# Binder recognition of deoxyuridine 5'-triphosphate nucleotidohydrolase

The target was deoxyuridine 5'-triphosphate nucleotidohydrolase.

Target sequence: IPVLKFAKLSEHATTPTRGSAKAAGYDLYSAYDYSISPMDKAIVKTDIQIAVPHGCYGRVAPRSGLAAKHFIDVGAGVVDEDYRGNVGVVLFNFGKETFEVKKGDRVAQLVCERICYPDLVQQEVNSKLSLLGRSN

Starting minibinder sequence: SRELERLRREVDRMPEEGEGDSPEVARLILRIVRLALPFPPLLEEIQRRFTEAADAPDTYRAYRKVMKESVEELAEAEAEAAAQ

Predicted structure:
């Protein structure tokens, strides 16, 4: 049974929560206050360290309520399996009003997704003409 | 645009029922808003519709309806802009 391990990096962190038993991910909370002007961004610290289950990465995804009501998007949202730093949430404000983030607000969700780790193999260039039956 | 055409196809394929609070719904909302940025009056209306949809009894169905309307209006706006 996969386990998402976490640790708080400061007293400002809030334990990730799942909004329902079937929720796609765990809510991530802001550790500090931020003010995000229209068309601007902020990197919101969670002060959470995580260890996603083996064979997974963490996807930091937007919350639909924030998207629909305040037009807050999440950027650059991959947490590698071996990442042990402070999980940061990049928020973009596409709304018309300044968006205030308060310490303890839910700002994103973390979805653990299974992934493969292929070996990289260089090969010769594939041509669309060879796909039309000229190869071999 | 090519991004708008891809988005229209994604919206057209949306199931009639679903979860309004899913990450995928959030992604679609934000893609539409981003494509509307060059068209301020349309952007304002689209944002108003999504804000209203977020308070509907069935948010997924409401979001889906706004998405379908918005991608068509965006297509019209892009075509009008290209003719100038």
């Amino acid at each position: 049974i996969p386990v998402l391990k976490f640790a708080k990096l400061s007293e400002h962190a809030t334990t990730p929560t799942r909004g329902s038993a079937k929720a796609a991910g765990y809510d991530l909370y802001s550790a500090y206050d931020y003010s995000i002007s229209p068309m601007d961004k902020a990197i919101v610290k969670t002060d959470i360290q995580i260890a996603v289950p083996h064979g997974c990465y963490g996807r930091v995804a937007p919350r639909s309520g924030l998207a629909a009501k305040h037009f807050i998007d999440v950027g650059a949202g991959v947490v590698d399996e071996d990442y042990r730093g402070n999980v940061g949430v990049v928020l973009f404000n596409f709304g018309k009003e300044t968006f205030e983030v308060k310490k303890g607000d839910r700002v994103a969700q973390l979805v653990c997704e299974r992934i493969c780790y292929p070996d990289l193999v260089q090969q010769e260039v594939n041509s669309k003409l060879s796909l039309l039956g000229r190869s071999n | 645009s090519r991004e708008l055409e891809r988005l229209r196809r994604e919206v057209d394929r949306m199931p009639e029922e679903g979860e309004g609070d899913s990450p995928e719904v959030a992604r679609l909302i934000l893609r539409i808003v981003r494509l509307a940025l060059p068209f301020p009056p349309l952007l304002e209306e689209i944002q108003r519709r999504f804000t209203e949809a977020a308070d509907a009894p069935d948010t997924y169905r409401a979001y889906r309806k706004v998405m379908k309307e918005s991608v068509e209006e965006l297509a019209e706006a892009e075509a009008e802009a290209a003719a100038q």

All structures and binding outcomes described here were predicted by computer, not measured.

## Round 1: Pro23Ala

Pro23, in the binder's second helix, rested against target Ala24, Ala61 and Gln109. Replacing it with alanine left predicted binding about the same, and the starting design was retained. Alanine kept only the Gln109 contact, suggesting that the ring's wider reach mattered little in this design.

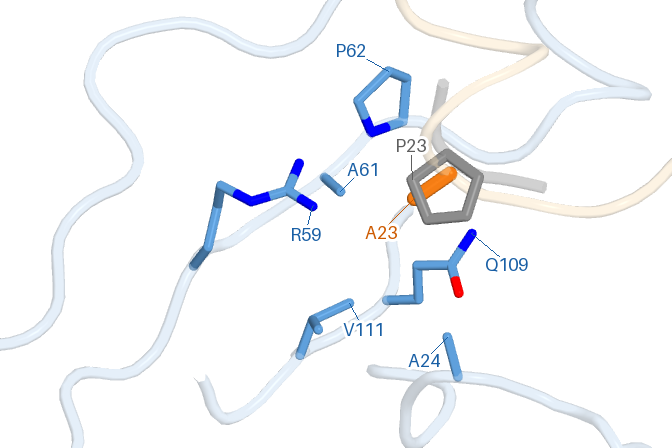
Pro23Ala, with the old side chain in gray, the new one in orange and target residues, including Ala24, Ala61 and Gln109, in blue. Throughout, dashed lines are the polar contacts of just the one model drawn; some don't hold up in repeat predictions, and the text doesn't count them.

## Round 2: Leu30Val/Gln47Lys

Binder Leu30, in helix 2, nestled among target Pro62, Ala67, Phe71, Ile72 and Asp73. Gln47, in helix 3, touched target Phe71 and hydrogen-bonded to the Phe94 backbone. The calculation was largely indifferent to their replacement by valine and lysine, and neither was kept.

Valine reached only Asp73, while lysine held Phe71 without the hydrogen bond, and binder Pro23 gained target Val111. The contacts did not explain why these losses cost so little.

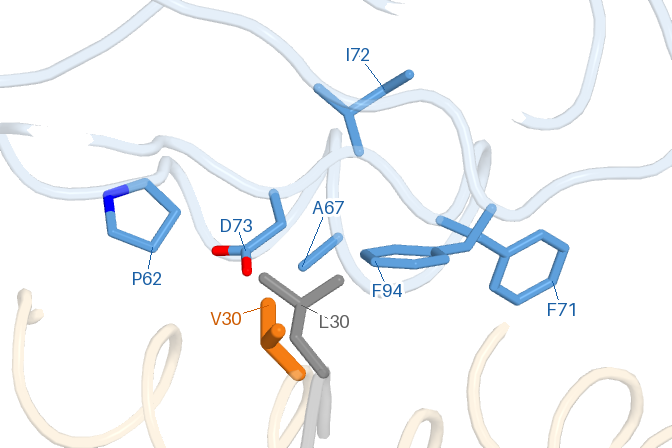
Leu30Val among target Pro62, Ala67, Phe71, Ile72 and Asp73.

## Round 3: Thr51Ile

Thr51, in binder helix 3, only grazed target Ala68, Lys69 and Phe71. Isoleucine here was predicted to boost binding, giving a new best design so far.

Ile51 settled against Lys69 and Phe71, although binder Glu24 lost its salt bridge to target Arg59. Trading a hydroxyl for more hydrocarbon probably suited the aromatic ring and the lysine's nonpolar stem.

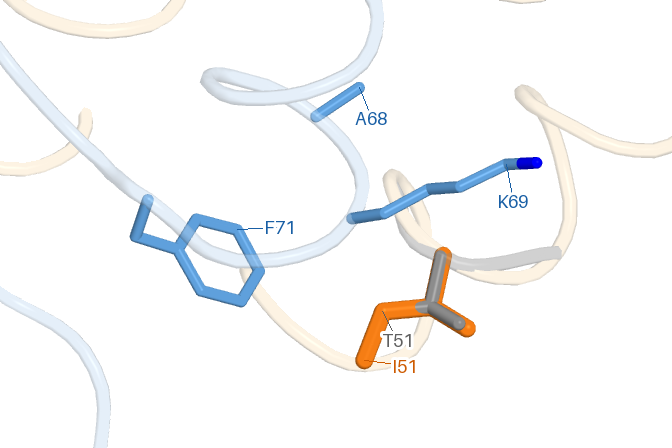
Thr51Ile beside target Ala68, Lys69 and Phe71.

## Round 4: Gln47Met

Methionine replaced binder Gln47, which lay against target Phe71 and bonded to the Phe94 backbone. The variant was predicted to bind worse than the best design so far and was dropped.

Met47 found no stable partner. Binder Asp21 and Ser22 gained hydrogen bonds to target Ser64, and the Glu24 salt bridge returned, but these did not compensate. Position 47 seemed to need a polar tip as well as length.

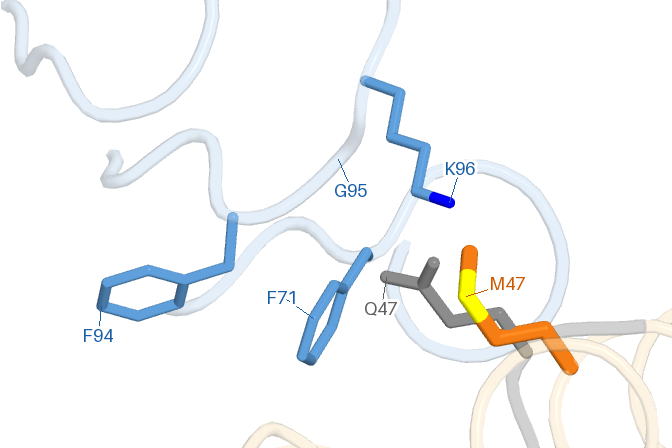
Gln47Met near target Phe71, Phe94, Gly95 and Lys96.

## Round 5: Asp21His

Asp21, in the binder loop preceding helix 2, could hydrogen-bond to target Ser64. Histidine made no appreciable difference to predicted binding and was not adopted.

It merely brushed target Ser64 and Gln109. Elsewhere, binder Glu24 regained its bridge to target Arg59 and binder Glu44 leaned on target Lys96, possibly offsetting the lost bond.

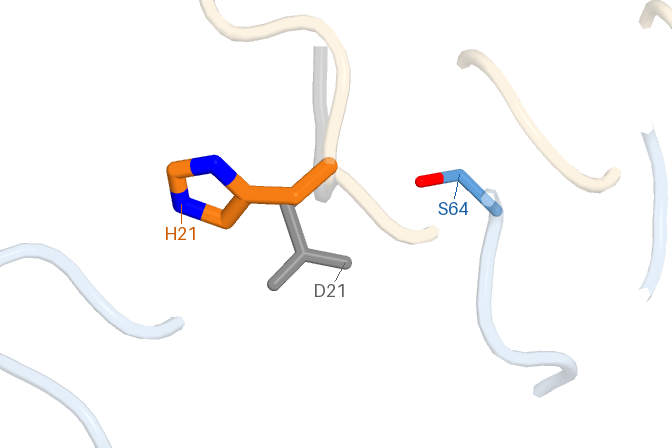
Asp21His next to target Ser64.

## Round 6: Gln47Val

Valine took the place of binder Gln47, the partner of target Phe71 and the Phe94 backbone. The calculation strongly disfavored this mutation, and glutamine stayed.

The binder could no longer be placed reliably on the target. A short, branched, nonpolar side chain probably could not reach the same partners, and valine is also a poor helix former.

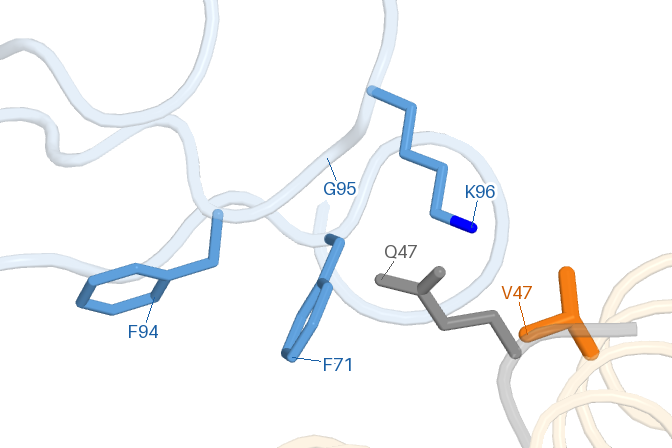
Gln47Val with target Phe71, Phe94, Gly95 and Lys96.

## Round 7: Leu30Tyr

Binder Leu30, surrounded by target Pro62, Ala67, Phe71, Ile72 and Asp73, became tyrosine. By the model, this variant was far less likely to bind, and it was discarded.

No dependable arrangement of the complex emerged. Since the smaller valine had been tolerated in round 2, the likely problem was a bulky, hydroxyl-bearing ring in a confined space.

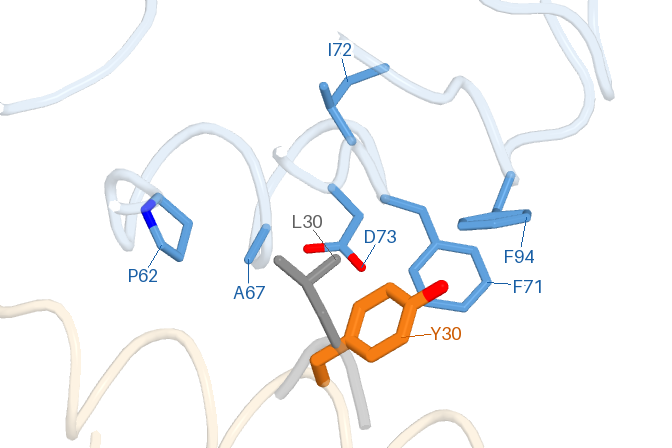
Leu30Tyr with target Pro62, Ala67, Phe71, Ile72 and Asp73.

## Round 8: Gln47Arg

Arginine was substituted for binder Gln47, which still contacted target Phe71 and the Phe94 backbone. The result was predicted to bind better and became the best design so far.

Arg47 preserved both interactions and extended along target Gly95 and Lys96, while binder Glu44 also settled against Lys96. Across the variants at position 47, a long side chain ending in a hydrogen-bond donor appeared to suit the site, with arginine covering the most surface.

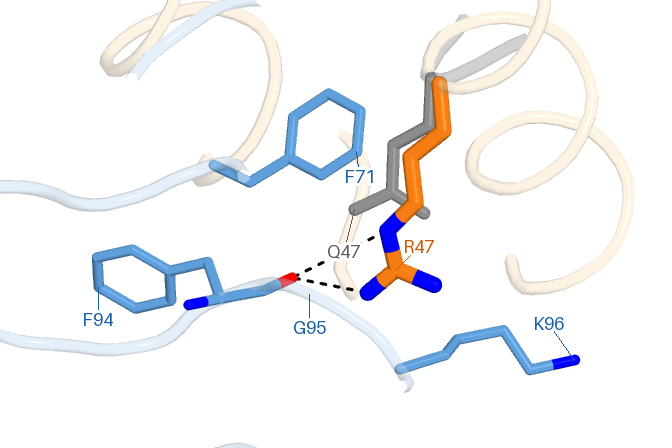
Gln47Arg alongside target Phe71, Phe94, Gly95 and Lys96.

## Round 9: Pro23Ala

Binder Pro23, still touching target Ala24, Ala61 and Gln109, was again changed to alanine, now alongside Ile51 and Arg47. The mutation was predicted to diminish binding, so proline remained.

Alanine only skimmed the target, without even the firm Gln109 contact it had kept in round 1. That difference may explain why the same mutation fared differently in the two backgrounds.

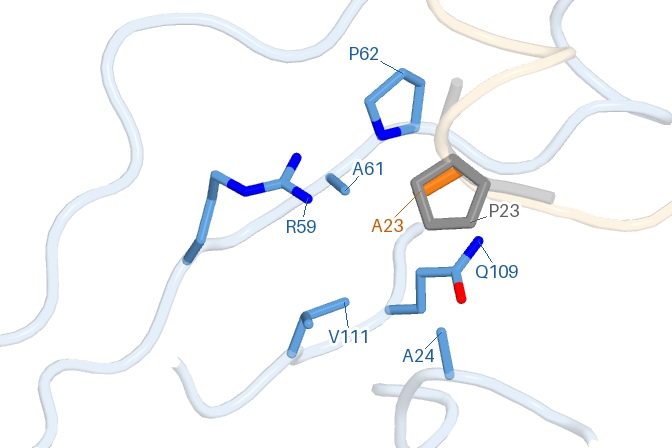
Pro23Ala facing target Ala24, Arg59, Ala61, Pro62 and Gln109.

## Round 10: Asp21Asn/Arg34Gln

Two charged binder residues became amides. Asp21 now made only glancing contact with target Arg63, Ser64 and Gln109, while Arg34, in helix 2, formed a salt bridge with target Asp73 and touched Phe94. The pair was predicted to bind far worse and was rejected.

Asn21 hydrogen-bonded to the Ser64 backbone, and Gln34 kept Phe94 while exchanging the salt bridge for a hydrogen bond. These modest changes did not account for so large a decline.

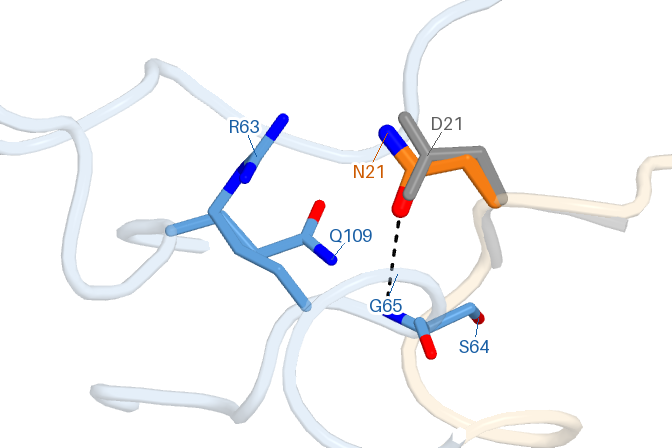
Asp21Asn near target Arg63, Ser64, Gly65 and Gln109.

## Round 11: Leu37Phe/Ala54Asp

Leu37, in binder helix 2, lay against target Met39 and Phe94, and Ala54, in helix 3, against target Lys69. Their replacement by phenylalanine and aspartate was favored by the calculation, and both were carried forward.

Each kept its partners. Elsewhere, binder Asp21 gained a salt bridge to target Arg63, and the binder's Ala26 backbone bonded to target Ser64. The ring may have covered the nonpolar patch more fully, and aspartate may have complemented the lysine's charge, but neither mutation was tested alone.

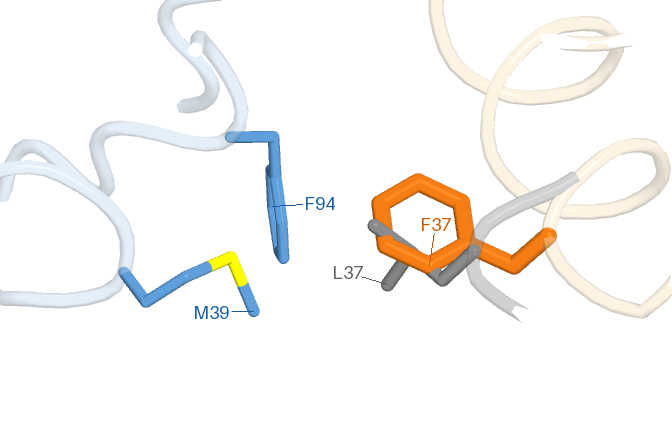
Leu37Phe beside target Met39 and Phe94.

## Round 12: Ile51Asp

Aspartate replaced binder Ile51, which sat against target Lys69 and Phe71. This was predicted to diminish binding sharply, and isoleucine was retained.

Asp51 made a salt bridge and a backbone hydrogen bond with Lys69, but left Phe71, and binder Leu30 lost target Ile72. The new polar bonds apparently could not repay the lost packing and the cost of putting a charge in a nonpolar setting.

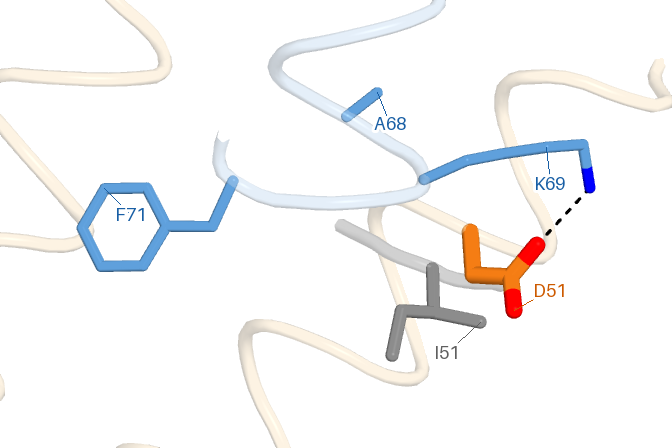
Ile51Asp near target Ala68, Lys69 and Phe71.

## Round 13: Ile29Met/Glu44Asp

Ile29, in binder helix 2, covered target Ala67 and Ala68, while Glu44, in helix 3, both lay along target Lys96 and paired with its charge. With methionine and aspartate in their places, the model judged binding less likely, and the pair was dropped.

Met29 touched the same alanines, and binder Asp54 gained target Ala68. The shorter Asp44 kept the salt bridge but lost the packing, and binder Arg47 came close to the similarly charged Lys96. Repulsion may have contributed, although the two mutations' effects could not be separated.

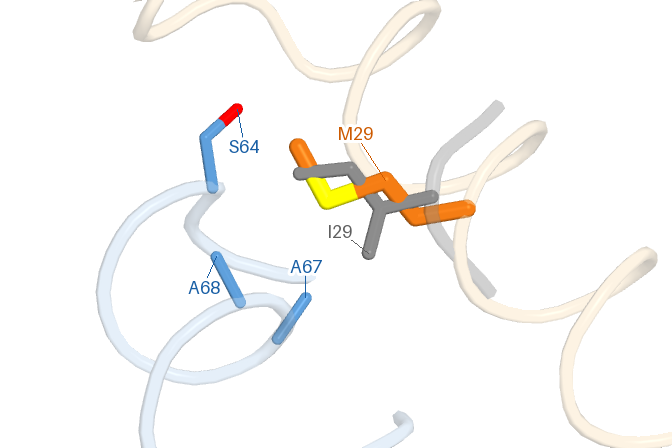
Ile29Met opposite target Ser64, Ala67 and Ala68.

## Round 14: Asp21Glu/Arg34Gln

Binder Asp21 bridged to target Arg63 and bonded to the Ser64 backbone, but lay near the target's negatively charged Asp27. Binder Arg34 paired with target Asp73. Changing them to glutamate and glutamine was predicted to boost binding, and both entered the best design so far.

Glu21 lay along target Arg63 and Ser64, hydrogen-bonding to Gln109 and to the Ser64 and Gly65 backbone. Gln34 bonded to Asp73 and touched target Phe94, and binder Asp54 gained target Ala68. Glutamate's extra methylene plausibly carried its carboxylate toward the backbone donors and away from Asp27.

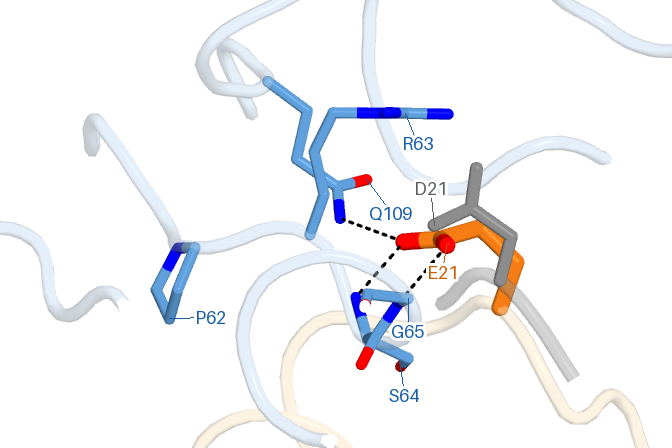
Asp21Glu among target Arg63, Ser64, Gly65 and Gln109.

## Round 15: Ala26Met/Leu30Tyr

Ala26, in binder helix 2, fitted against target Pro62, Arg63 and Ser64, its backbone bonding to Ser64. One turn along, Leu30 occupied the site around target Ala67 and Phe71. Methionine and tyrosine at these positions were heavily disfavored by the calculation and were not kept.

The model found no trustworthy binding mode, perhaps because of crowding. Tyrosine alone had done likewise in round 7, so methionine's share remained unknown.

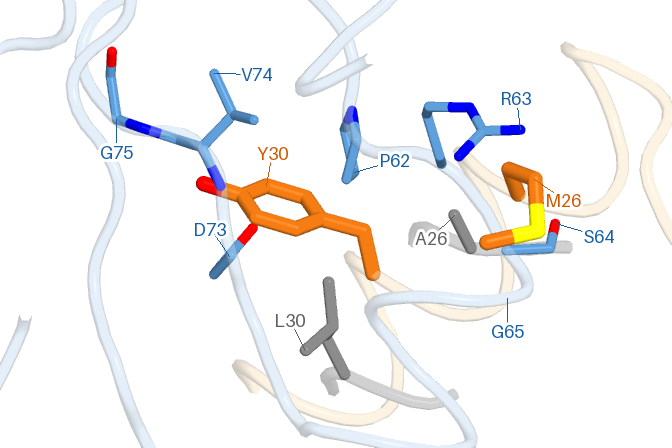
Ala26Met/Leu30Tyr laid onto the earlier design's pose, near target Pro62, Arg63, Ser64 and Asp73.

## Round 16: Glu24Gln/Phe37Met

In binder helix 2, Glu24 formed a salt bridge with target Arg59, and Phe37 spanned target Met39 and Phe94. The variant bearing glutamine and methionine was predicted to bind much worse and was set aside.

Gln24 had no lasting contact, and Met37 reached only Phe94. Binder Gln34 and Asp54 lost target Phe94 and Ala68, respectively, though binder Arg27 gained a bridge to target Asp73. The lost Arg59 pairing, the reduced packing or both could have been responsible.

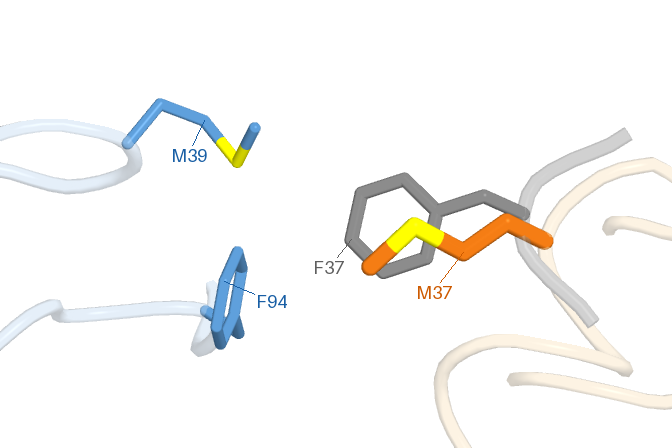
Phe37Met next to target Met39 and Phe94.

## Round 17: Gln34Arg

Binder Gln34, which hydrogen-bonded to target Asp73 and touched Phe94, was returned to arginine. Predicted binding was essentially unchanged, and glutamine stayed.

Arginine retained only the Phe94 contact. Because undoing this half of round 14 made so little difference, that round's gain probably came from Glu21. It also cast suspicion on the uncharged Asn21 in round 10, although the background there differed.

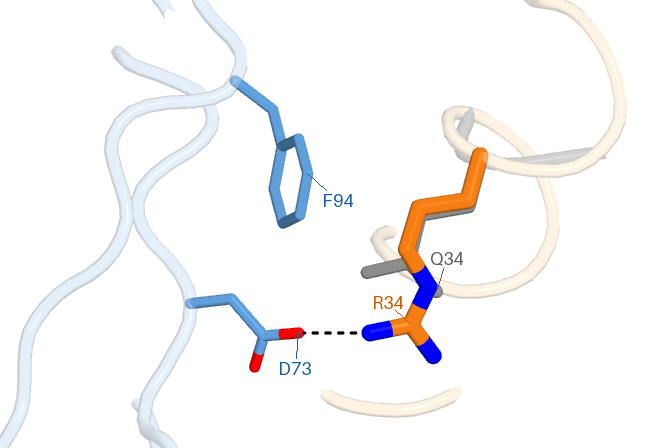
Gln34Arg beside target Asp73 and Phe94.

## Round 18: Ser22Met

Ser22, in the binder loop, hydrogen-bonded through its backbone to target Ser64. Methionine made the design less likely to bind, by the model, and was not adopted.

Met22 scarcely reached Ser64. Neighboring Glu21 gained a salt bridge to target Arg63 and a backbone bond to Gln109, but lost its packing on Arg63 and Ser64 and its bond to the Ser64 backbone. The larger side chain seemed to have shifted the loop.

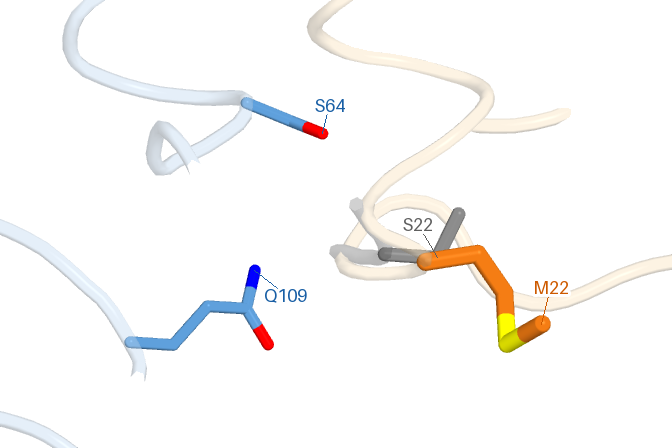
Ser22Met near target Ser64 and Gln109.

## Round 19: Phe37Arg

Arginine replaced binder Phe37, which rested on target Met39 and Phe94. The calculation disfavored the mutation, leaving phenylalanine in place.

Arg37 only brushed Met39. Binder Gln34 lost its contacts with target Asp73 and Phe94, and binder Arg47 lost target Gly95. A flexible, charged side chain was probably a poor match for this nonpolar patch.

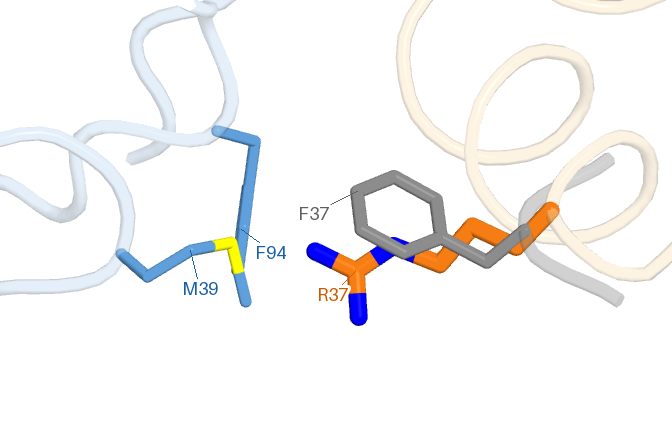
Phe37Arg facing target Met39 and Phe94.

## The resulting design: Asp21Glu/Arg34Gln/Leu37Phe/Gln47Arg/Thr51Ile/Ala54Asp

The best design overall came from round 14. It was predicted to bind far better than the starting design, and its interface was modelled with confidence.

Final sequence: SRELERLRREVDRMPEEGEGESPEVARLILRIVQLAFPFPPLLEEIRRRFIEADDAPDTYRAYRKVMKESVEELAEAEAEAAAQ

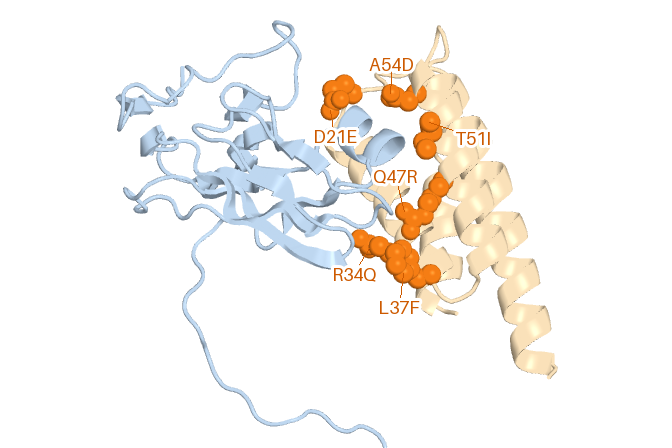
The whole final complex, with the target in pale blue, the binder in pale orange and side chains that differ from the start as orange spheres.

## What the target wanted from a binder

The predictions favored a closely fitted nonpolar center around target Ala67, Ala68 and Phe71, supplied by binder Ile29, Leu30, Val33 and Ile51. Binder Pro23 added packing near target Ala61, and a large hydrophobe, Phe37, covered target Met39 and Phe94.

Around this center, they favored long polar side chains able to reach the target's backbone: glutamate at binder position 21 for Ser64 and Gly65, and arginine at 47 for Phe94. Serine was preferred to methionine at 22, while 34 accepted glutamine or arginine. Acidic binder residues at 24, 44 and 54 faced target Arg59, Lys96 and Lys69, respectively, though their individual contributions were never isolated.

The predictions argued against tyrosine at binder position 30, nonpolar residues at 47, aspartate at 51 and arginine at 37. As Asp51 illustrated, a new salt bridge was no assurance of better predicted binding when it displaced nonpolar packing.